# Mutating a minibinder against a Sulfurimonadaceae phosphoesterase

The binder covers a patch of strands and loops on a phosphoesterase from Sulfurimonadaceae, where nonpolar and aromatic side chains lie among polar and charged ones.

Target sequence: MKIGLLSDTHKRVKRTQKALDHLVAQGVESIIHAGDIVREEILELIVATQLPYTIVLGNNDEHLKTVQKRYGLVNEPHHFKLYDKEVTLMHHPVNKYFQGDIVIYGHTHTFDARMLGNTLILNPGETCARNKPLSECAMLEITPTHYRIVYYHRTLKTPTWHAKEYLFSHKALPL

Starting binder, 75 residues: MNLSKEQKDRLHILTIVVAADGIGPDFPAGREALELAKDLNNEENLEKLAEILKKYYPDALTEEQKKKFDEIISQ

Co-folded model of the target and the binder:
Amino acid sequence: MKIGLLSDTHKRVKRTQKALDHLVAQGVESIIHAGDIVREEILELIVATQLPYTIVLGNNDEHLKTVQKRYGLVNEPHHFKLYDKEVTLMHHPVNKYFQGDIVIYGHTHTFDARMLGNTLILNPGETCARNKPLSECAMLEITPTHYRIVYYHRTLKTPTWHAKEYLFSHKALPL
Amino acid sequence: MNLSKEQKDRLHILTIVVAADGIGPDFPAGREALELAKDLNNEENLEKLAEILKKYYPDALTEEQKKKFDEIISQ
């Protein structure tokens, strides 16, 4: 199962379209947006992929509550399953929710991919490229034995995406 | 510094939360804290991170949170 991940798209419709086009080209089967969508136009870009999606509202999305039902936007924390994996999706990272199998969060504009005990934590970075001149997104692949994360980033002057791969087994050994 | 893996993992999570709610992820100290937390096997990173957390959060933390930070960073 390949899941496209993005977050903190803010007002950057064109940068978001480029990230979504890239994720679709990588063969993702669904999209997760970790909040701070800001623009309804970005919701329409995600709908246009024709992929299943999960989109959590962020701290800059109050005005999108008027269309929350139309797009099926969720409030944080949102708990669901991918296969047998318990997933928590939140925009604002809250200490007590860093548990279960997979935690996906936004807000910090900083890519993160690591195992904390048996919990995978992920932040796909900032598609908006506000804090640094890199537009960012990620892919999560869940196999029977491993999580494979691919971090994608693009300088704003080129169409070329660079990739860095992270592999984790489902169970971290104590070391 | 002799932190267990569990203590480093908790410090990483606490840094995420503190950078998000306290310093702000858009400020240099918040961004630095998040980058340092990516590699806590590096003793210099641990020391710098502890200094940032102590400096920026004494008044923003609950008493329980202060105890947890003191337990983690006082070694």

The binder's first helix lies across target P93, N95, F98, Y105 and L116, and the following loop reaches target H107, T108, R130 and N131. Below, residues numbered above 75 belong to the target, and the rest are the binder's unless stated otherwise.

All structures and outcomes come from comparing computed models, not from measurement.

## Design 1

Q: Is the I16L, D21S, R31Q variant predicted to bind more tightly than the starting design?

A: No, far less tightly. Originally, I16 in the first helix rests against target P93, F98 and Y105, while D21 and R31 only graze H92 and N131, respectively. The variant has no reliable placement on the target, so its contacts cannot explain the loss.

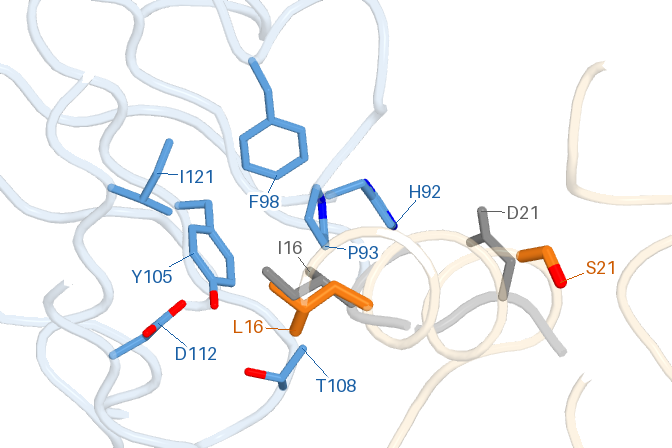
I16L and D21S near target H92, P93, F98 and Y105, with old side chains gray, new ones orange and target residues blue. The close-ups each come from a single predicted structure, whose polar contacts are dashed; the text counts only contacts that most of the models share.

## Design 2

Q: Do I16W and D26N tend to improve or spoil predicted binding?

A: They spoil it badly, and the binder finds no dependable pose. Tryptophan may be too bulky for the space I16 fills, and neutral asparagine cannot keep loop residue D26's salt bridge to target R130. Either could be responsible.

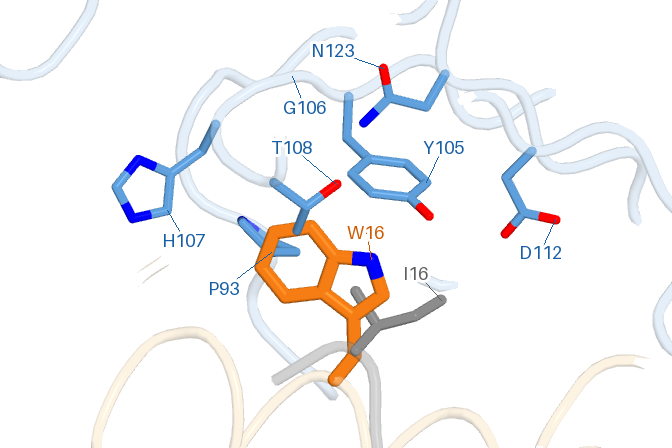
I16W, laid onto the earlier design's pose, near target P93, Y105 and H107.

## Design 3

Q: Is the H12Y, L14F, E35D variant expected to be a stronger binder?

A: Yes, stronger, and it becomes the current lead. In the first helix, Y12 keeps histidine's hydrogen bond to target D112 and its contact with R114, and adds packing against D112, L116 and I121. F14 makes no lasting contact, and D35, like E35, only brushes T110. The larger ring at position 12 is a plausible cause, though it is not tested alone.

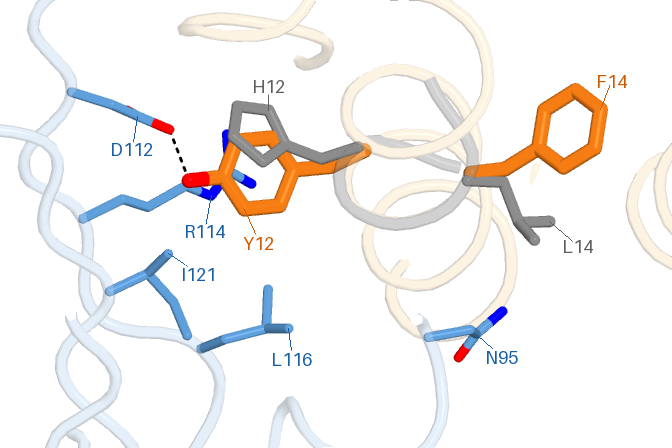
H12Y and L14F with target N95, D112, R114, L116 and I121.

## Design 4

Q: Would you keep the I23G, K68E variant or drop it?

A: Keep it; predicted binding improves, and both mutations join the current lead. Loop position 23 now grazes target H107, while position 68 in the fourth helix loses its faint touch on N95.

Elsewhere, D9 regains a hydrogen bond to the G117 backbone, R10 forms one to N95, and A20 meets H92. The Y12–I121 and L34–T110 contacts and the D26–N131 hydrogen bond disappear. Glycine may let the loop settle differently, but its effect cannot be separated from that of K68E.

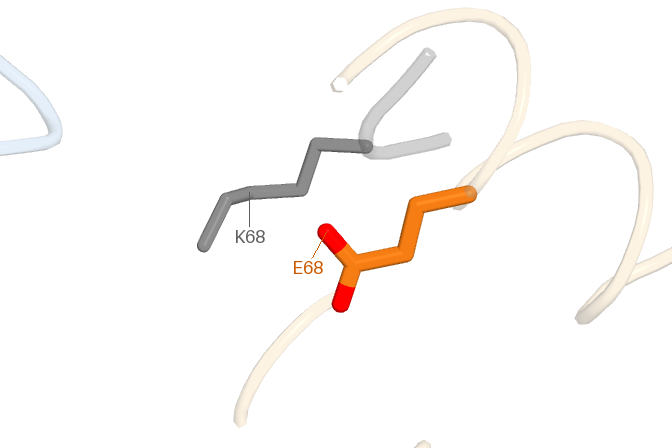
K68E, with the old binder laid onto the new pose and no target residue close enough to draw.

## Design 5

Q: Does the Y12I, A20P, D26P variant retain less predicted affinity than the current lead?

A: Yes, it retains less. I12 still meets target R114 and L116 but loses D112. P20, lacking a backbone NH, gives up alanine's backbone hydrogen bond to H107 and its packing against H92 and P93. P26 loses the R130 salt bridge. The binder also shifts, gaining contacts with H107 but bringing its D21 near the target's D36, where like charges may repel.

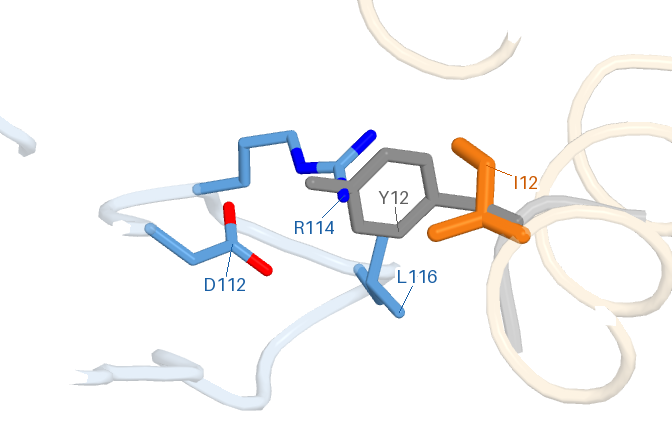
Y12I beside target D112, R114 and L116.

## Design 6

Q: I'm considering ordering the I13M, K38G variant. Is it predicted to bind better or worse than the current lead?

A: Much worse. I13 in the first helix sits against target N95, F98 and L116; methionine misses L116, and the R10–N95 hydrogen bond also goes. Position 38 skims R114 either way, although glycine could destabilize the second helix.

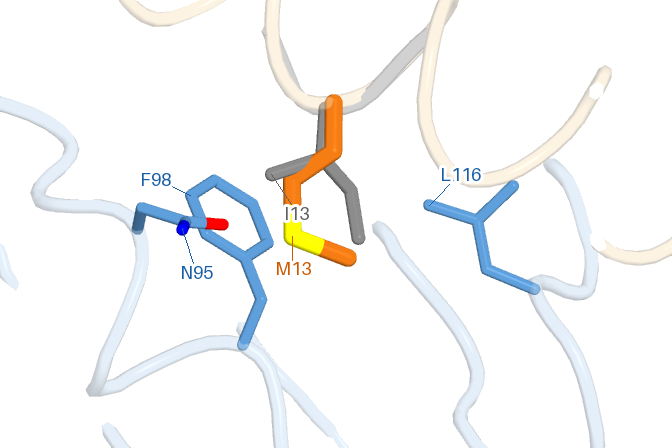
I13M beside target N95, F98 and L116.

## Design 7

Q: Does the G24F, A37E variant bind more tightly than the current lead in the models?

A: No, far less tightly, even though E37 in the second helix turns a faint contact with target R114 into a salt bridge. F24 loses glycine's light touch on H107 and T108, neighboring P25 lets go of H109 and N131, and the D9–G117 hydrogen bond is lost. The loop may need glycine's flexibility here.

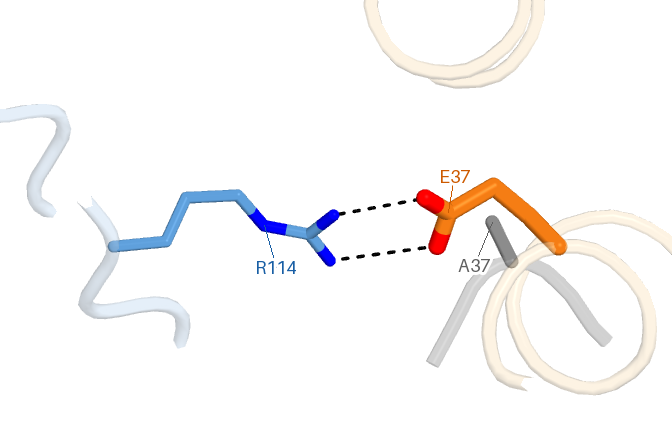
A37E beside target R114.

## Design 8

Q: Are I16L and P25Q expected to improve or spoil binding?

A: They are expected to spoil it severely. L16 keeps isoleucine's partners, target P93, F98 and Y105. In the loop, Q25 keeps H109 and reaches R130, but loses T108 and the backbone hydrogen bond to N131. Q65 also leaves N95. Proline's rigidity may hold the loop in place, though leucine could fit less well too.

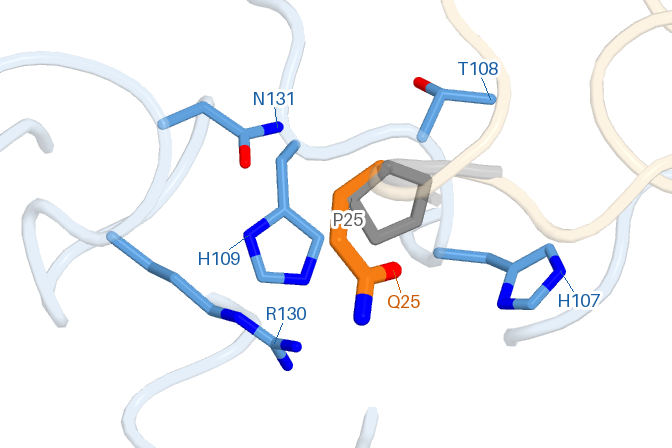
P25Q among target T108, H109, R130 and N131.

## Design 9

Q: Is the V17W, P25D, R31T variant modelled as a stronger binder?

A: No, as a much weaker one. W17 in the first helix adds target V94 to valine's contact with N95, but D25 and T31 hold no steady contact. New D21–H92 and A37–R114 hydrogen bonds appear, while the D26–R130 salt bridge and the D9–G117 and R10–N95 hydrogen bonds vanish. Loosening both the loop and the early part of the helix may outweigh the gains.

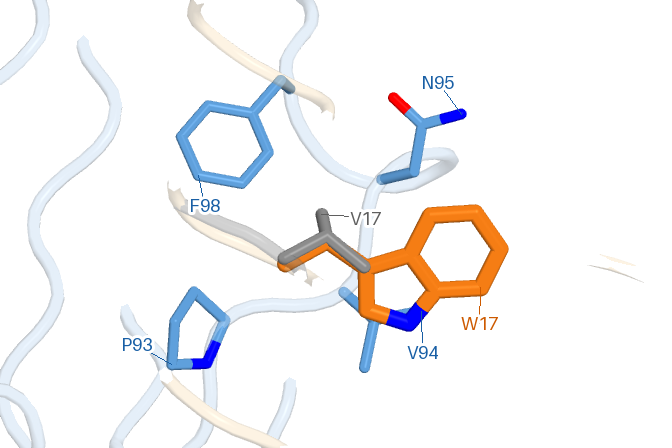
V17W near target P93, V94, N95 and F98.

## Design 10

Q: Should the Y12N, I16L variant be kept or dropped?

A: Drop it; computed binding suffers greatly. N12 hydrogen-bonds to target R114 and still touches L116, but loses D112, perhaps because it is too short. L16 keeps F98 and Y105 but loses P93.

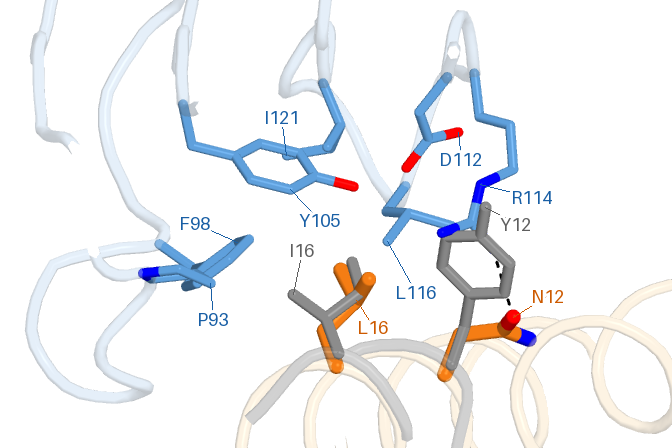
I16L and Y12N with target P93, F98, Y105, D112 and R114.

## Design 11

Q: Does the Y12F, I16N, P25Y variant hold less computed affinity than the current lead?

A: Yes, far less. No trustworthy pose emerges, so only the old contacts offer clues. F12 lacks tyrosine's hydroxyl for bonding to target D112, N16 puts a polar group at a largely nonpolar site, and Y25 replaces a compact proline beside T108 and H109.

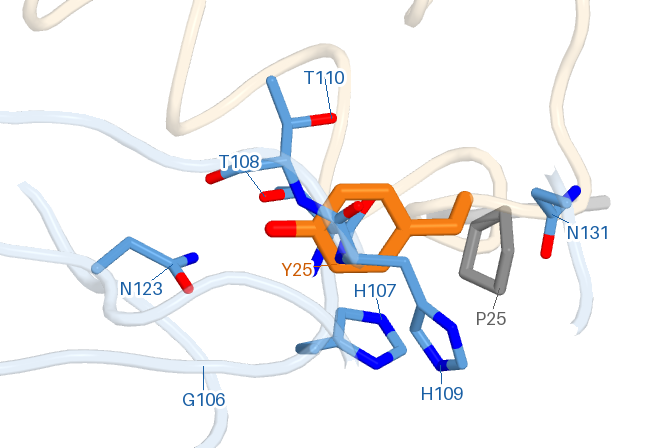
P25Y, laid onto the earlier design's pose, near target H107, T108, H109 and N131.

## Design 12

Q: If I order the I13N, V17W variant, should I expect better or worse binding?

A: Expect much worse. N13 keeps only target F98, losing N95 and L116. W17 again adds V94, and D21 bonds to H92, but the D9–G117 and R10–N95 hydrogen bonds and Y12's packing against D112 are gone. As with I13M, the loss of L116 suggests that isoleucine's shape suits this spot.

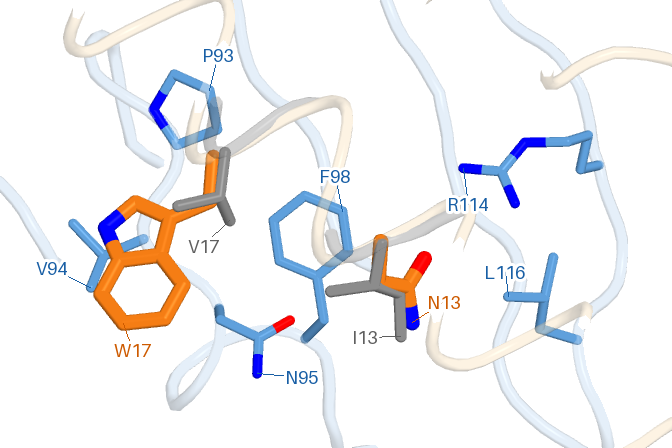
I13N and V17W with target V94, N95, F98 and L116.

## Design 13

Q: Is the F14A, A20M, Q65E variant predicted to bind more tightly than the current lead?

A: No, far less tightly, and its position on the target is uncertain. In the current lead, A20 nestles against target H92 and P93, where methionine may not fit. F14 only brushes N95, while Q65 in the fourth helix rests against it, so those mutations could also contribute.

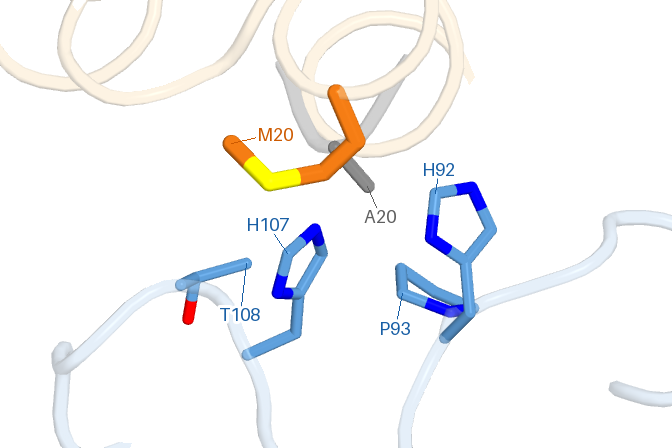
A20M among target H92, P93, H107 and T108.

## Design 14

Q: Do G24N and Q65F tend to improve or spoil modelled binding?

A: They tend to spoil it. F65 meets target N95 as glutamine does, while N24 loses glycine's slight contact with H107 and T108. D21 gains a hydrogen bond to H92 as A20 parts from it. This again suggests, without proving, that the loop prefers glycine at 24.

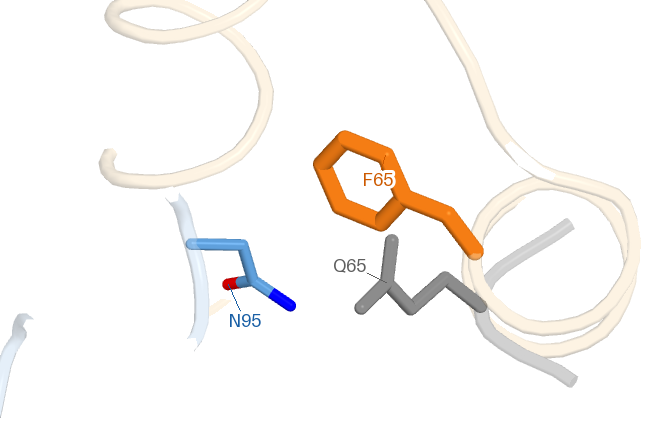
Q65F beside target N95.

## Design 15

Q: Is the F14I, A20L, K38S variant predicted to be a stronger binder?

A: No, a far weaker one, without a credible pose. F14 and K38 are marginal contacts in the current lead, so the likeliest inference is that leucine crowds the space A20 fills beside target H92 and P93.

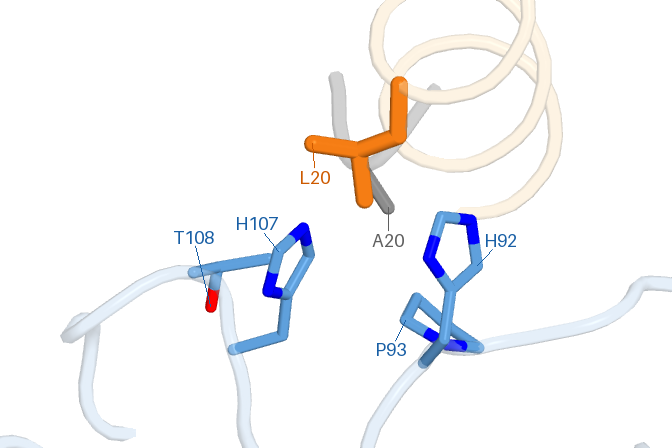
A20L among target H92, P93, H107 and T108.

## What this target wants

The best overall is design 4, which carries H12Y, L14F, I23G, E35D and K68E. Its interface is modelled with confidence, and it is predicted to bind far better than the start.

Final sequence: MNLSKEQKDRLYIFTIVVAADGGGPDFPAGREALDLAKDLNNEENLEKLAEILKKYYPDALTEEQKKEFDEIISQ

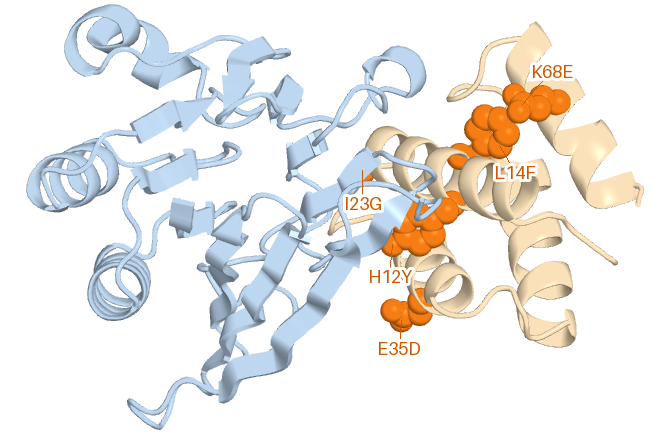
The final complex, with the target pale blue, the binder pale orange and side chains that differ from the start as orange spheres.

Because mutations always come in groups here, preferences at single positions are inferences. Along the binder's first helix, the predictions favor tyrosine at 12 to hydrogen-bond with target D112 and lie against R114 and L116, isoleucines at 13 and 16 for the patch around F98, and a small alanine at 20 beside H92 and P93. D9 and R10 add hydrogen bonds, while V17 and Q65 rest against N95.

In the loop, they favor glycines at 23 and 24, proline at 25 against target T108 and H109, and an acidic residue at 26 for R130. They disfavor designs with bulk at 16, 17 or 20, polar side chains at 13 or 16, or replacements for G24, P25 or D26, even when new contacts form elsewhere.